The starting design is a 65-residue helical minibinder set against a DUF1877 domain-containing protein from Selenomonas. All structures and binding effects described here are computed, not measured.

Target sequence: MIYGLLKFKGGKIMGMCANYYEISDEQFKEIESSLDVIYDFSERGEVNEADIDKMWDALHFLLTGESAMYRLEDNLLSNMVVGKTALDNKGILIGYTEPTRVKEIAKELDQVNFDDILKKFNMQECKEEELYPNIWDYEEETEEIMEDLTYSFDTLNKLYHSAAEHNHGVLVMID

Starting binder: QYLANAMIYLLFRYKMNMTEEEIEKVFKKYSVEELDEMIKVAIESAKDKEDRKKKLKALGKKLLQ

Structure prediction before any mutation:
Amino acid sequence: MIYGLLKFKGGKIMGMCANYYEISDEQFKEIESSLDVIYDFSERGEVNEADIDKMWDALHFLLTGESAMYRLEDNLLSNMVVGKTALDNKGILIGYTEPTRVKEIAKELDQVNFDDILKKFNMQECKEEELYPNIWDYEEETEEIMEDLTYSFDTLNKLYHSAAEHNHGVLVMID
Amino acid sequence: QYLANAMIYLLFRYKMNMTEEEIEKVFKKYSVEELDEMIKVAIESAKDKEDRKKKLKALGKKLLQ
Repeated sequence: MIYGLLKFKGGKIMGMCANYYEISDEQFKEIESSLDVIYDFSERGEVNEADIDKMWDALHFLLTGESAMYRLEDNLLSNMVVGKTALDNKGILIGYTEPTRVKEIAKELDQVNFDDILKKFNMQECKEEELYPNIWDYEEETEEIMEDLTYSFDTLNKLYHSAAEHNHGVLVMID
Repeated sequence: QYLANAMIYLLFRYKMNMTEEEIEKVFKKYSVEELDEMIKVAIESAKDKEDRKKKLKALGKKLLQ
């Protein structure tokens, strides 16, 4: 039964936010044994983390040309946003990227000019692509959305370079 | 394993426009492995993004019959 794990509450819409955690091999082993351990690491400040809120689908689309829901297994920037390997779990999206792949992603990020990519951002195109969270009719929010996309790219860029330097993996959770 | 349950749910909800009730019915009828394969076939056989939309909508109708 998975639909109850991904539900929206009546009266308030529960959005799905993407959170990223730089983790060691030792921490990954603990997380595999109990997924709740990541929340303990985060609460105690034991892992570097990034939060891109609800921007994950639009960011993925800007970087790859596809919605994150069509994840591109061999694409480094798709791996960055949704993880390389999906973990079987309680119905939330959990992706993991091992340290070797993280280094490849960091190297790829050095070749990305996000200012140039952001020039292609178009609210109508996001609507046509049916991107989560379907906010693309609010044209007055365009500048704020672009600022959030820039922040999202920058914080992931920093996280992946940190993880690459430390020979760490990255866990992504979208819930 | 390519499409975790969460990703299949999101695709049903946001790309195939199924209601939560419809999604529950589909997951009662089919295993995750069956759904993953049917979705993969639809996506990989599509000629372009417009054809992909058509193929996924057609799959949705078939799954709900």

The binder's first helix lays A6, M7, L10, L11 and Y14 across a largely hydrophobic patch that includes target M16, M69, Y70, L93 and Y132, while binder K15 hydrogen-bonds to neighboring loops. From the third and fourth helices, I43, R52 and L56 gather around target Y70. Binder K49 and R52 form salt bridges with target E129 and E66, respectively. Each variant is compared with the parent sequence, the best design up to that point.

## Position 6

With A to N at position 6, the binder is predicted to outbind the parent sequence. Alanine only rested against target L93. In a shifted pose, N6 packs against target M16 and I92 and hydrogen-bonds to the backbone of G91, L93 and I174. Its amide plausibly suits these available backbone groups, which a methyl cannot satisfy. The mutation is kept.

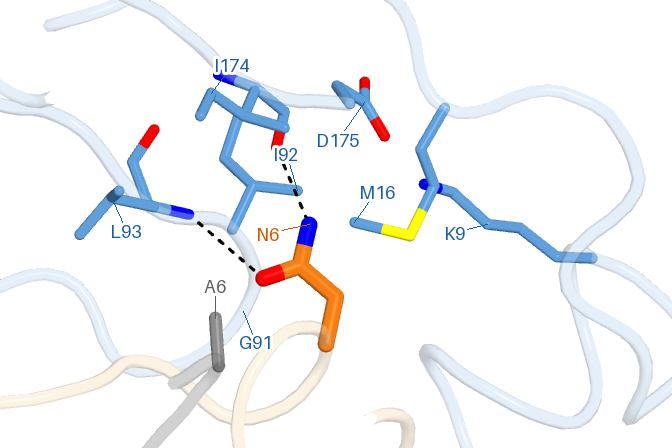
A to N at position 6 near target M16, G91, I92, L93 and I174, with the old side chain gray, the new one orange and target residues blue. Only one of the repeated predictions is pictured each time, with dashes for its possible hydrogen bonds; only those that persist from model to model count as bonds in the text.

## Positions 10 and 15

Under L to I at position 10 and K to I at position 15, predicted affinity goes down. I10 keeps the leucine's partners, but I15 loses the lysine's hydrogen bonds to target S67, E129 and E130 and its packing against M69 and Y70. That loss is the likelier cause, though neither mutation is tested alone.

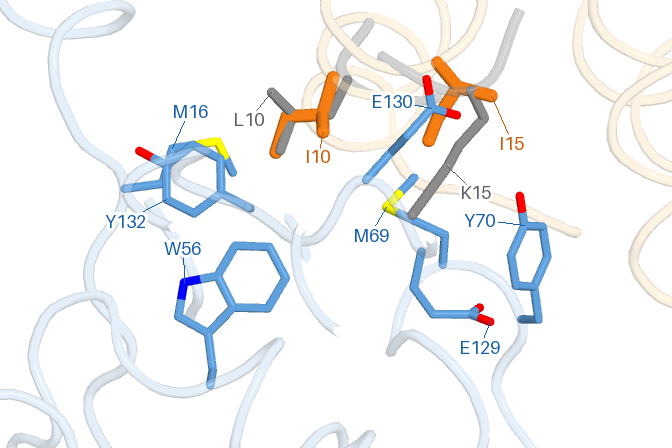
L to I at position 10 and K to I at position 15, with target W56, M69, E129 and E130.

## Position 7

Introducing M to V at position 7 decreases computed affinity. Methionine reaches target W56, M69 and L93, whereas valine touches only L93 and the pose shifts. The short, branched side chain probably cannot span this patch.

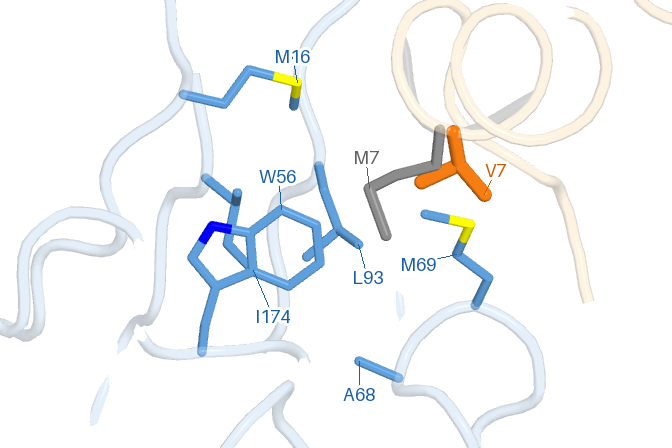
M to V at position 7, with target W56, M69 and L93.

## Positions 5 and 52

If N to D at position 5 and R to Y at position 52 are introduced, binding is expected to weaken sharply. The complex can no longer be modelled reliably. In the parent sequence, N5 lies against target I2 and G91, and R52 pairs with target E66 and rests on Y70. This variant alone cannot separate the two mutations.

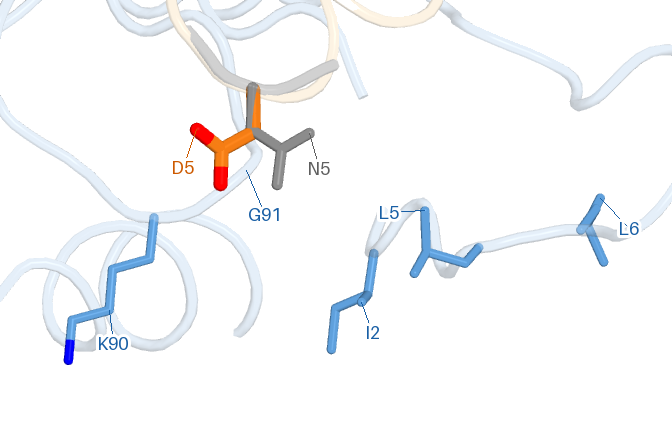
N to D at position 5, with target I2, K90 and G91.

## Positions 6 and 49

With N to L at position 6 and K to E at position 49, the modelled hold on the target is far looser. No dependable pose emerges. Leucine cannot make the asparagine's side-chain hydrogen bonds, and glutamate puts a negative charge where lysine paired with target E129. Either could be responsible.

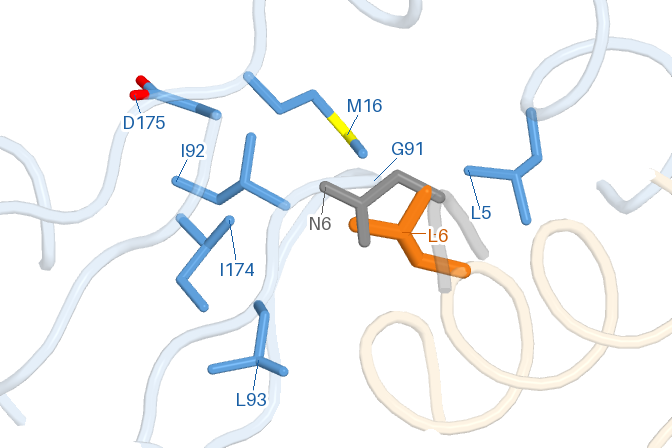
N to L at position 6, with target M16, G91, L93 and I174.

## Position 52

R to Y at position 52, on its own, leaves the predicted hold much looser. Again the binder has no reliable placement, likely because tyrosine cannot replace the salt bridge to target E66. This mutation is enough to account for the earlier paired result, leaving the effect of D5 unknown.

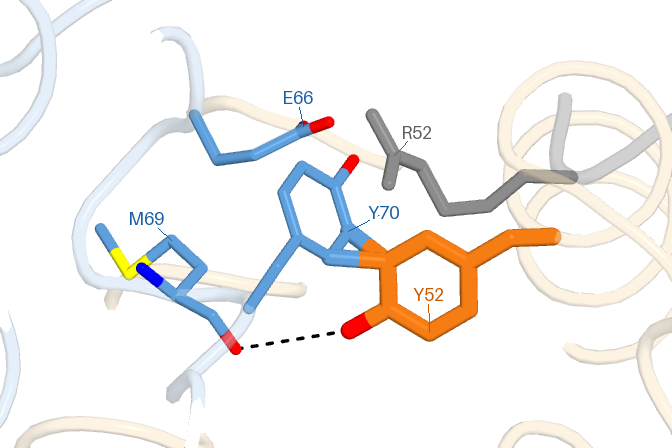
R to Y at position 52, with target E66, M69 and Y70.

## Position 3

With L to E at position 3, the modelled binder appears to underperform the parent sequence. Leucine only grazes target M69 and R71, and glutamate finds no lasting partner. The pose shifts and binder A4 leaves target I92 and L93, so the cost may be indirect.

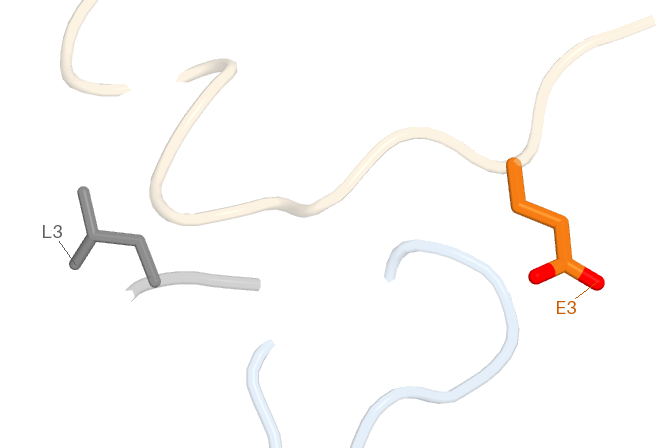
L to E at position 3, with the old binder laid onto the new pose and no target residue close enough to draw.

## Position 2

Under Y to Q at position 2, predicted affinity holds roughly steady. The tyrosine's packing and hydrogen bonds with target R71 disappear, while binder K53 and K57 pick up target E128 and E130. The R71 contact seems dispensable or offset by these gains. The parent sequence stays.

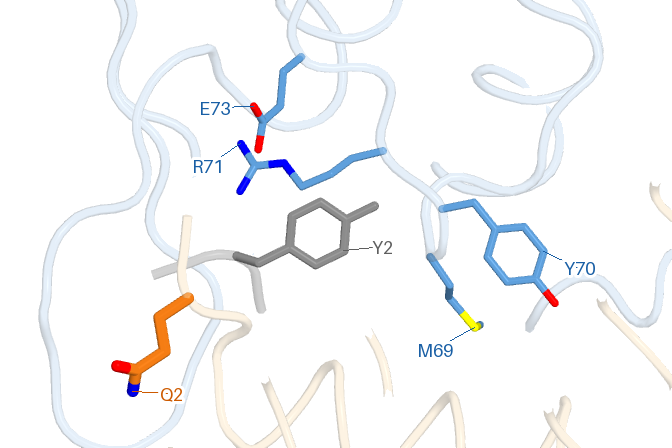
Y to Q at position 2, with target M69, Y70 and R71.

## Position 25

Introducing K to E at position 25 leaves computed affinity about the same. Neither residue on the binder's second helix keeps contact with the target, which may be why reversing the charge matters little. It is not carried forward.

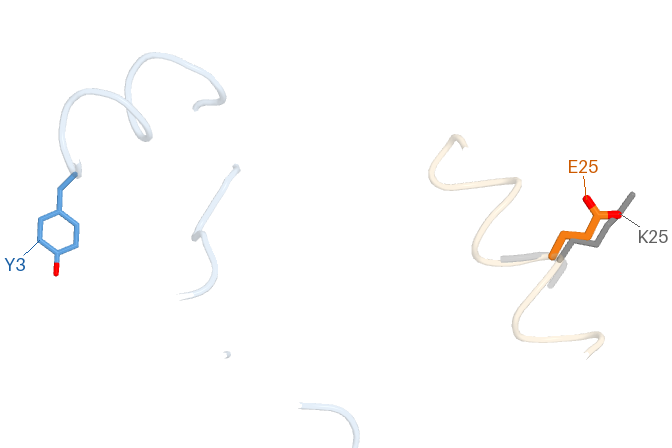
K to E at position 25, with target Y3.

## Position 23

If I to W at position 23 is introduced, binding is expected to weaken greatly. Neither residue engages the target, yet the pose shifts, and binder A4 and N5 lose target G91, I92 and L93. The bulky ring may disturb how the binder's own helices pack.

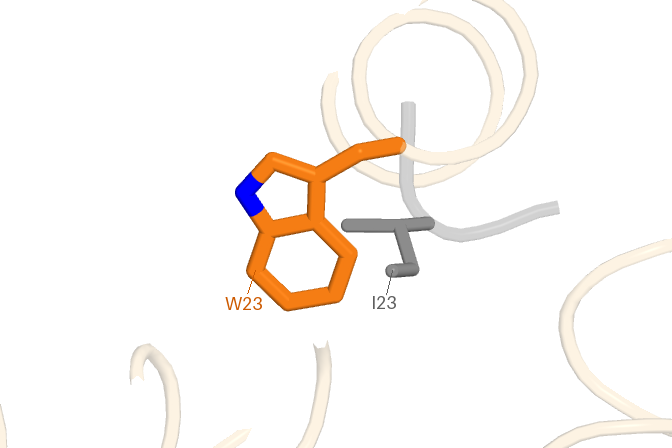
I to W at position 23, with no target residue close enough to draw.

## Positions 7 and 32

The variant with M to Y at position 7 and V to L at position 32 has a much looser predicted hold. The pose shifts, Y7 keeps none of the methionine's contacts with target W56, M69 and L93, and L32 loses the valine's contact with target I2. A rigid ring may fit position 7 poorly, but the two effects are not separated.

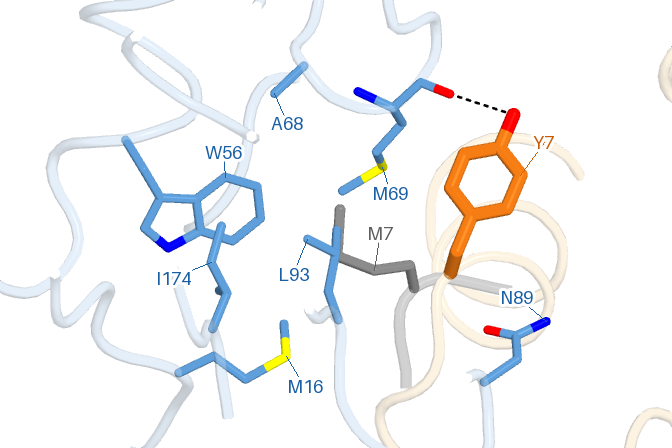
M to Y at position 7, with target W56, M69 and L93.

## Position 25

K to L at position 25 leaves the modelled hold about as it was. Leucine, like lysine and glutamate, has no stable target partner here, so the position appears tolerant. The parent sequence is unchanged.

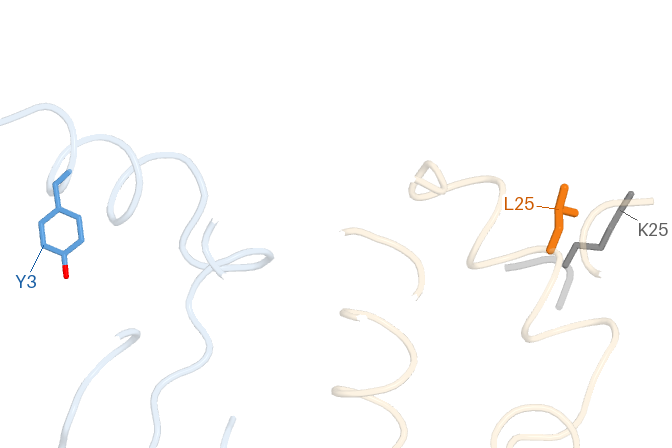
K to L at position 25, with target Y3.

## Position 4

With A to P at position 4, the binder is predicted to outbind the parent sequence. Proline keeps the packing against target I92 and L93 and adds K90, which also forms a salt bridge with binder E33. The ring may stiffen the loop entering the first helix while offering more nonpolar surface. P4 joins N6 in the parent sequence.

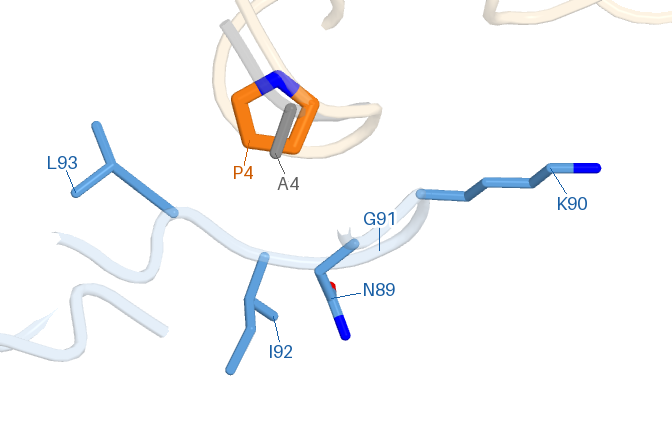
A to P at position 4, with target K90, I92 and L93.

## Position 52

Under R to K at position 52, predicted affinity goes down steeply. Lysine still pairs with target E66 and lies against Y70, so these contacts do not explain the drop. Arginine's flat, multidentate guanidinium may suit both partners better, as neither lysine nor tyrosine substitutes for it.

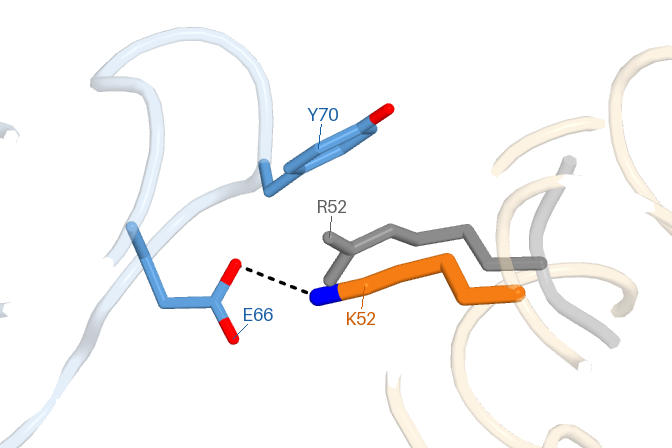
R to K at position 52, with target E66 and Y70.

## Position 15

Introducing K to P at position 15 greatly decreases computed affinity. No trustworthy pose remains. Proline cannot donate the lysine's hydrogen bonds to target S67, E129 and E130, and it may also distort the first helix.

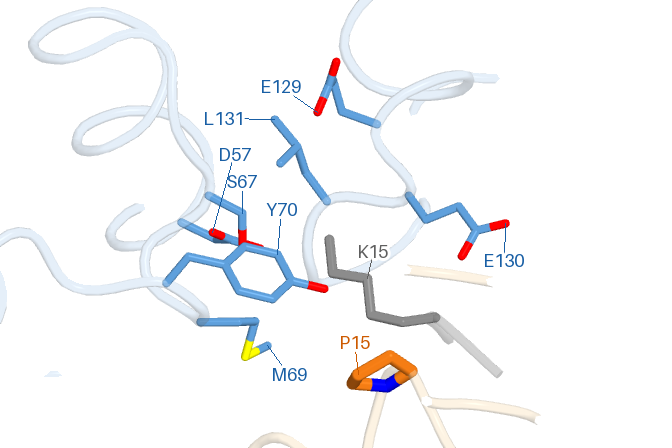
K to P at position 15, with target S67, M69, E129 and E130.

## Position 20

If E to I at position 20 is introduced, binding is expected to weaken. Neither residue holds the target. Elsewhere, binder M7 loses target W56 and binder K15 stops packing against target E130, but the contacts do not show why.

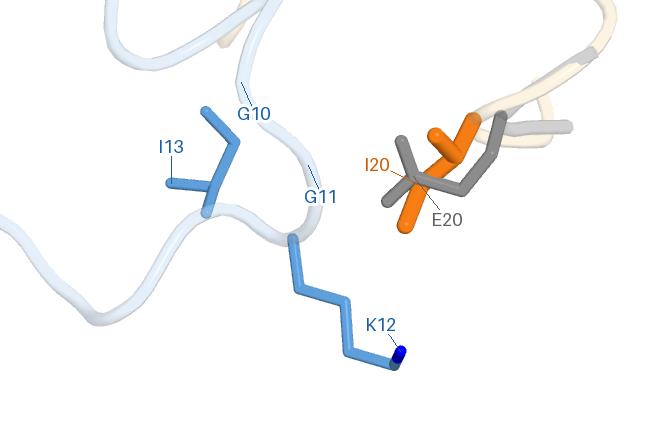
E to I at position 20, with target G10, G11, K12 and I13.

## Positions 17 and 20

With N to G at position 17 and E to D at position 20, the predicted hold is neither firmer nor looser. N17 only brushes target E130, so little is lost, and D20 keeps the negative charge without engaging the target. Neither mutation is kept.

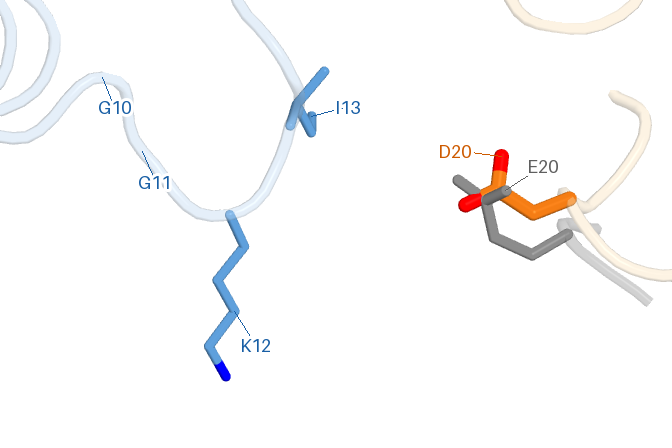
E to D at position 20, with target G10, G11, K12 and I13.

## Position 56

L to G at position 56 leaves the modelled hold looser. The leucine's packing against target Y70 is gone. Glycine probably leaves that ring less covered and may destabilize the fourth helix.

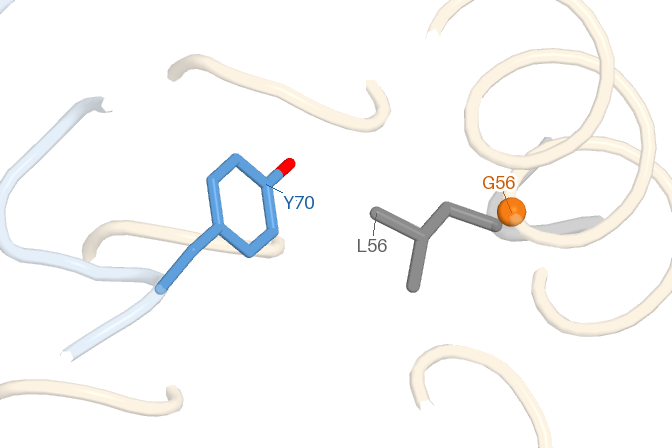
L to G at position 56, with target Y70.

## Positions 14 and 28

With Y to Q at position 14 and K to D at position 28, the binder is predicted to outbind the parent sequence. Tyrosine packed against target Y132 and N134. Glutamine keeps Y132 and hydrogen-bonds to N134 and the backbone of E130 and L131. Position 28 has no regular target contact before or after, so Q14 is the likelier contributor, though it is not isolated. Both mutations are kept.

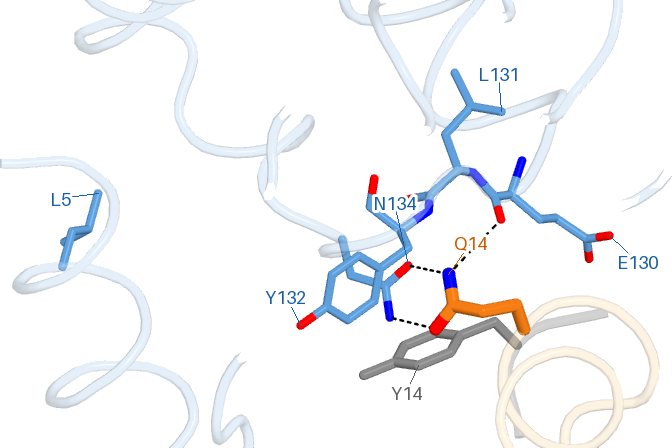
Y to Q at position 14, with target E130, L131, Y132 and N134.

## The resulting design

The best design carries P4, N6, Q14 and D28. It is predicted to bind far better than the starting design, with a confidently modelled interface.

Final binder: QYLPNNMIYLLFRQKMNMTEEEIEKVFDKYSVEELDEMIKVAIESAKDKEDRKKKLKALGKKLLQ

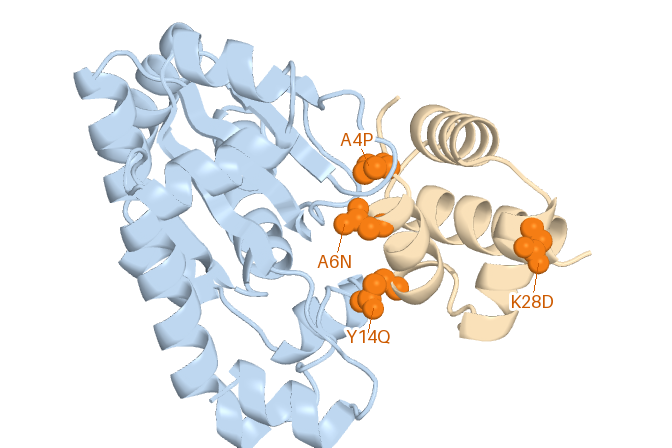
The final complex, with the target pale blue, the binder pale orange and side chains that differ from the start as orange spheres.

## What this target wants

The predictions favor a first helix with a hydrophobic center and hydrogen-bonding ends. Binder position 7 suits a long, flexible nonpolar side chain, which joins L10 and L11 over target M16, W56, M69 and L93. On one side, P4 packs against target I92 and L93, and N6 bonds to the backbone of G91, L93 and I174. On the other, K15 and probably Q14 supply hydrogen bonds to the target stretch from E129 to N134.

On the fourth helix, the predictions favor arginine specifically at position 52, for target E66 and Y70, and leucine over glycine at position 56. Binder K49, K53 and K57 complement the acidic target residues E128 to E130, though none is tested alone.

The changes to avoid are shortening M7, removing the hydrogen bonds of K15 and replacing R52, even with lysine. Away from the main contacts, glutamate at position 3, isoleucine at 20 and especially tryptophan at 23 are also disfavored, while positions 2 and 25 tolerate the substitutions tried.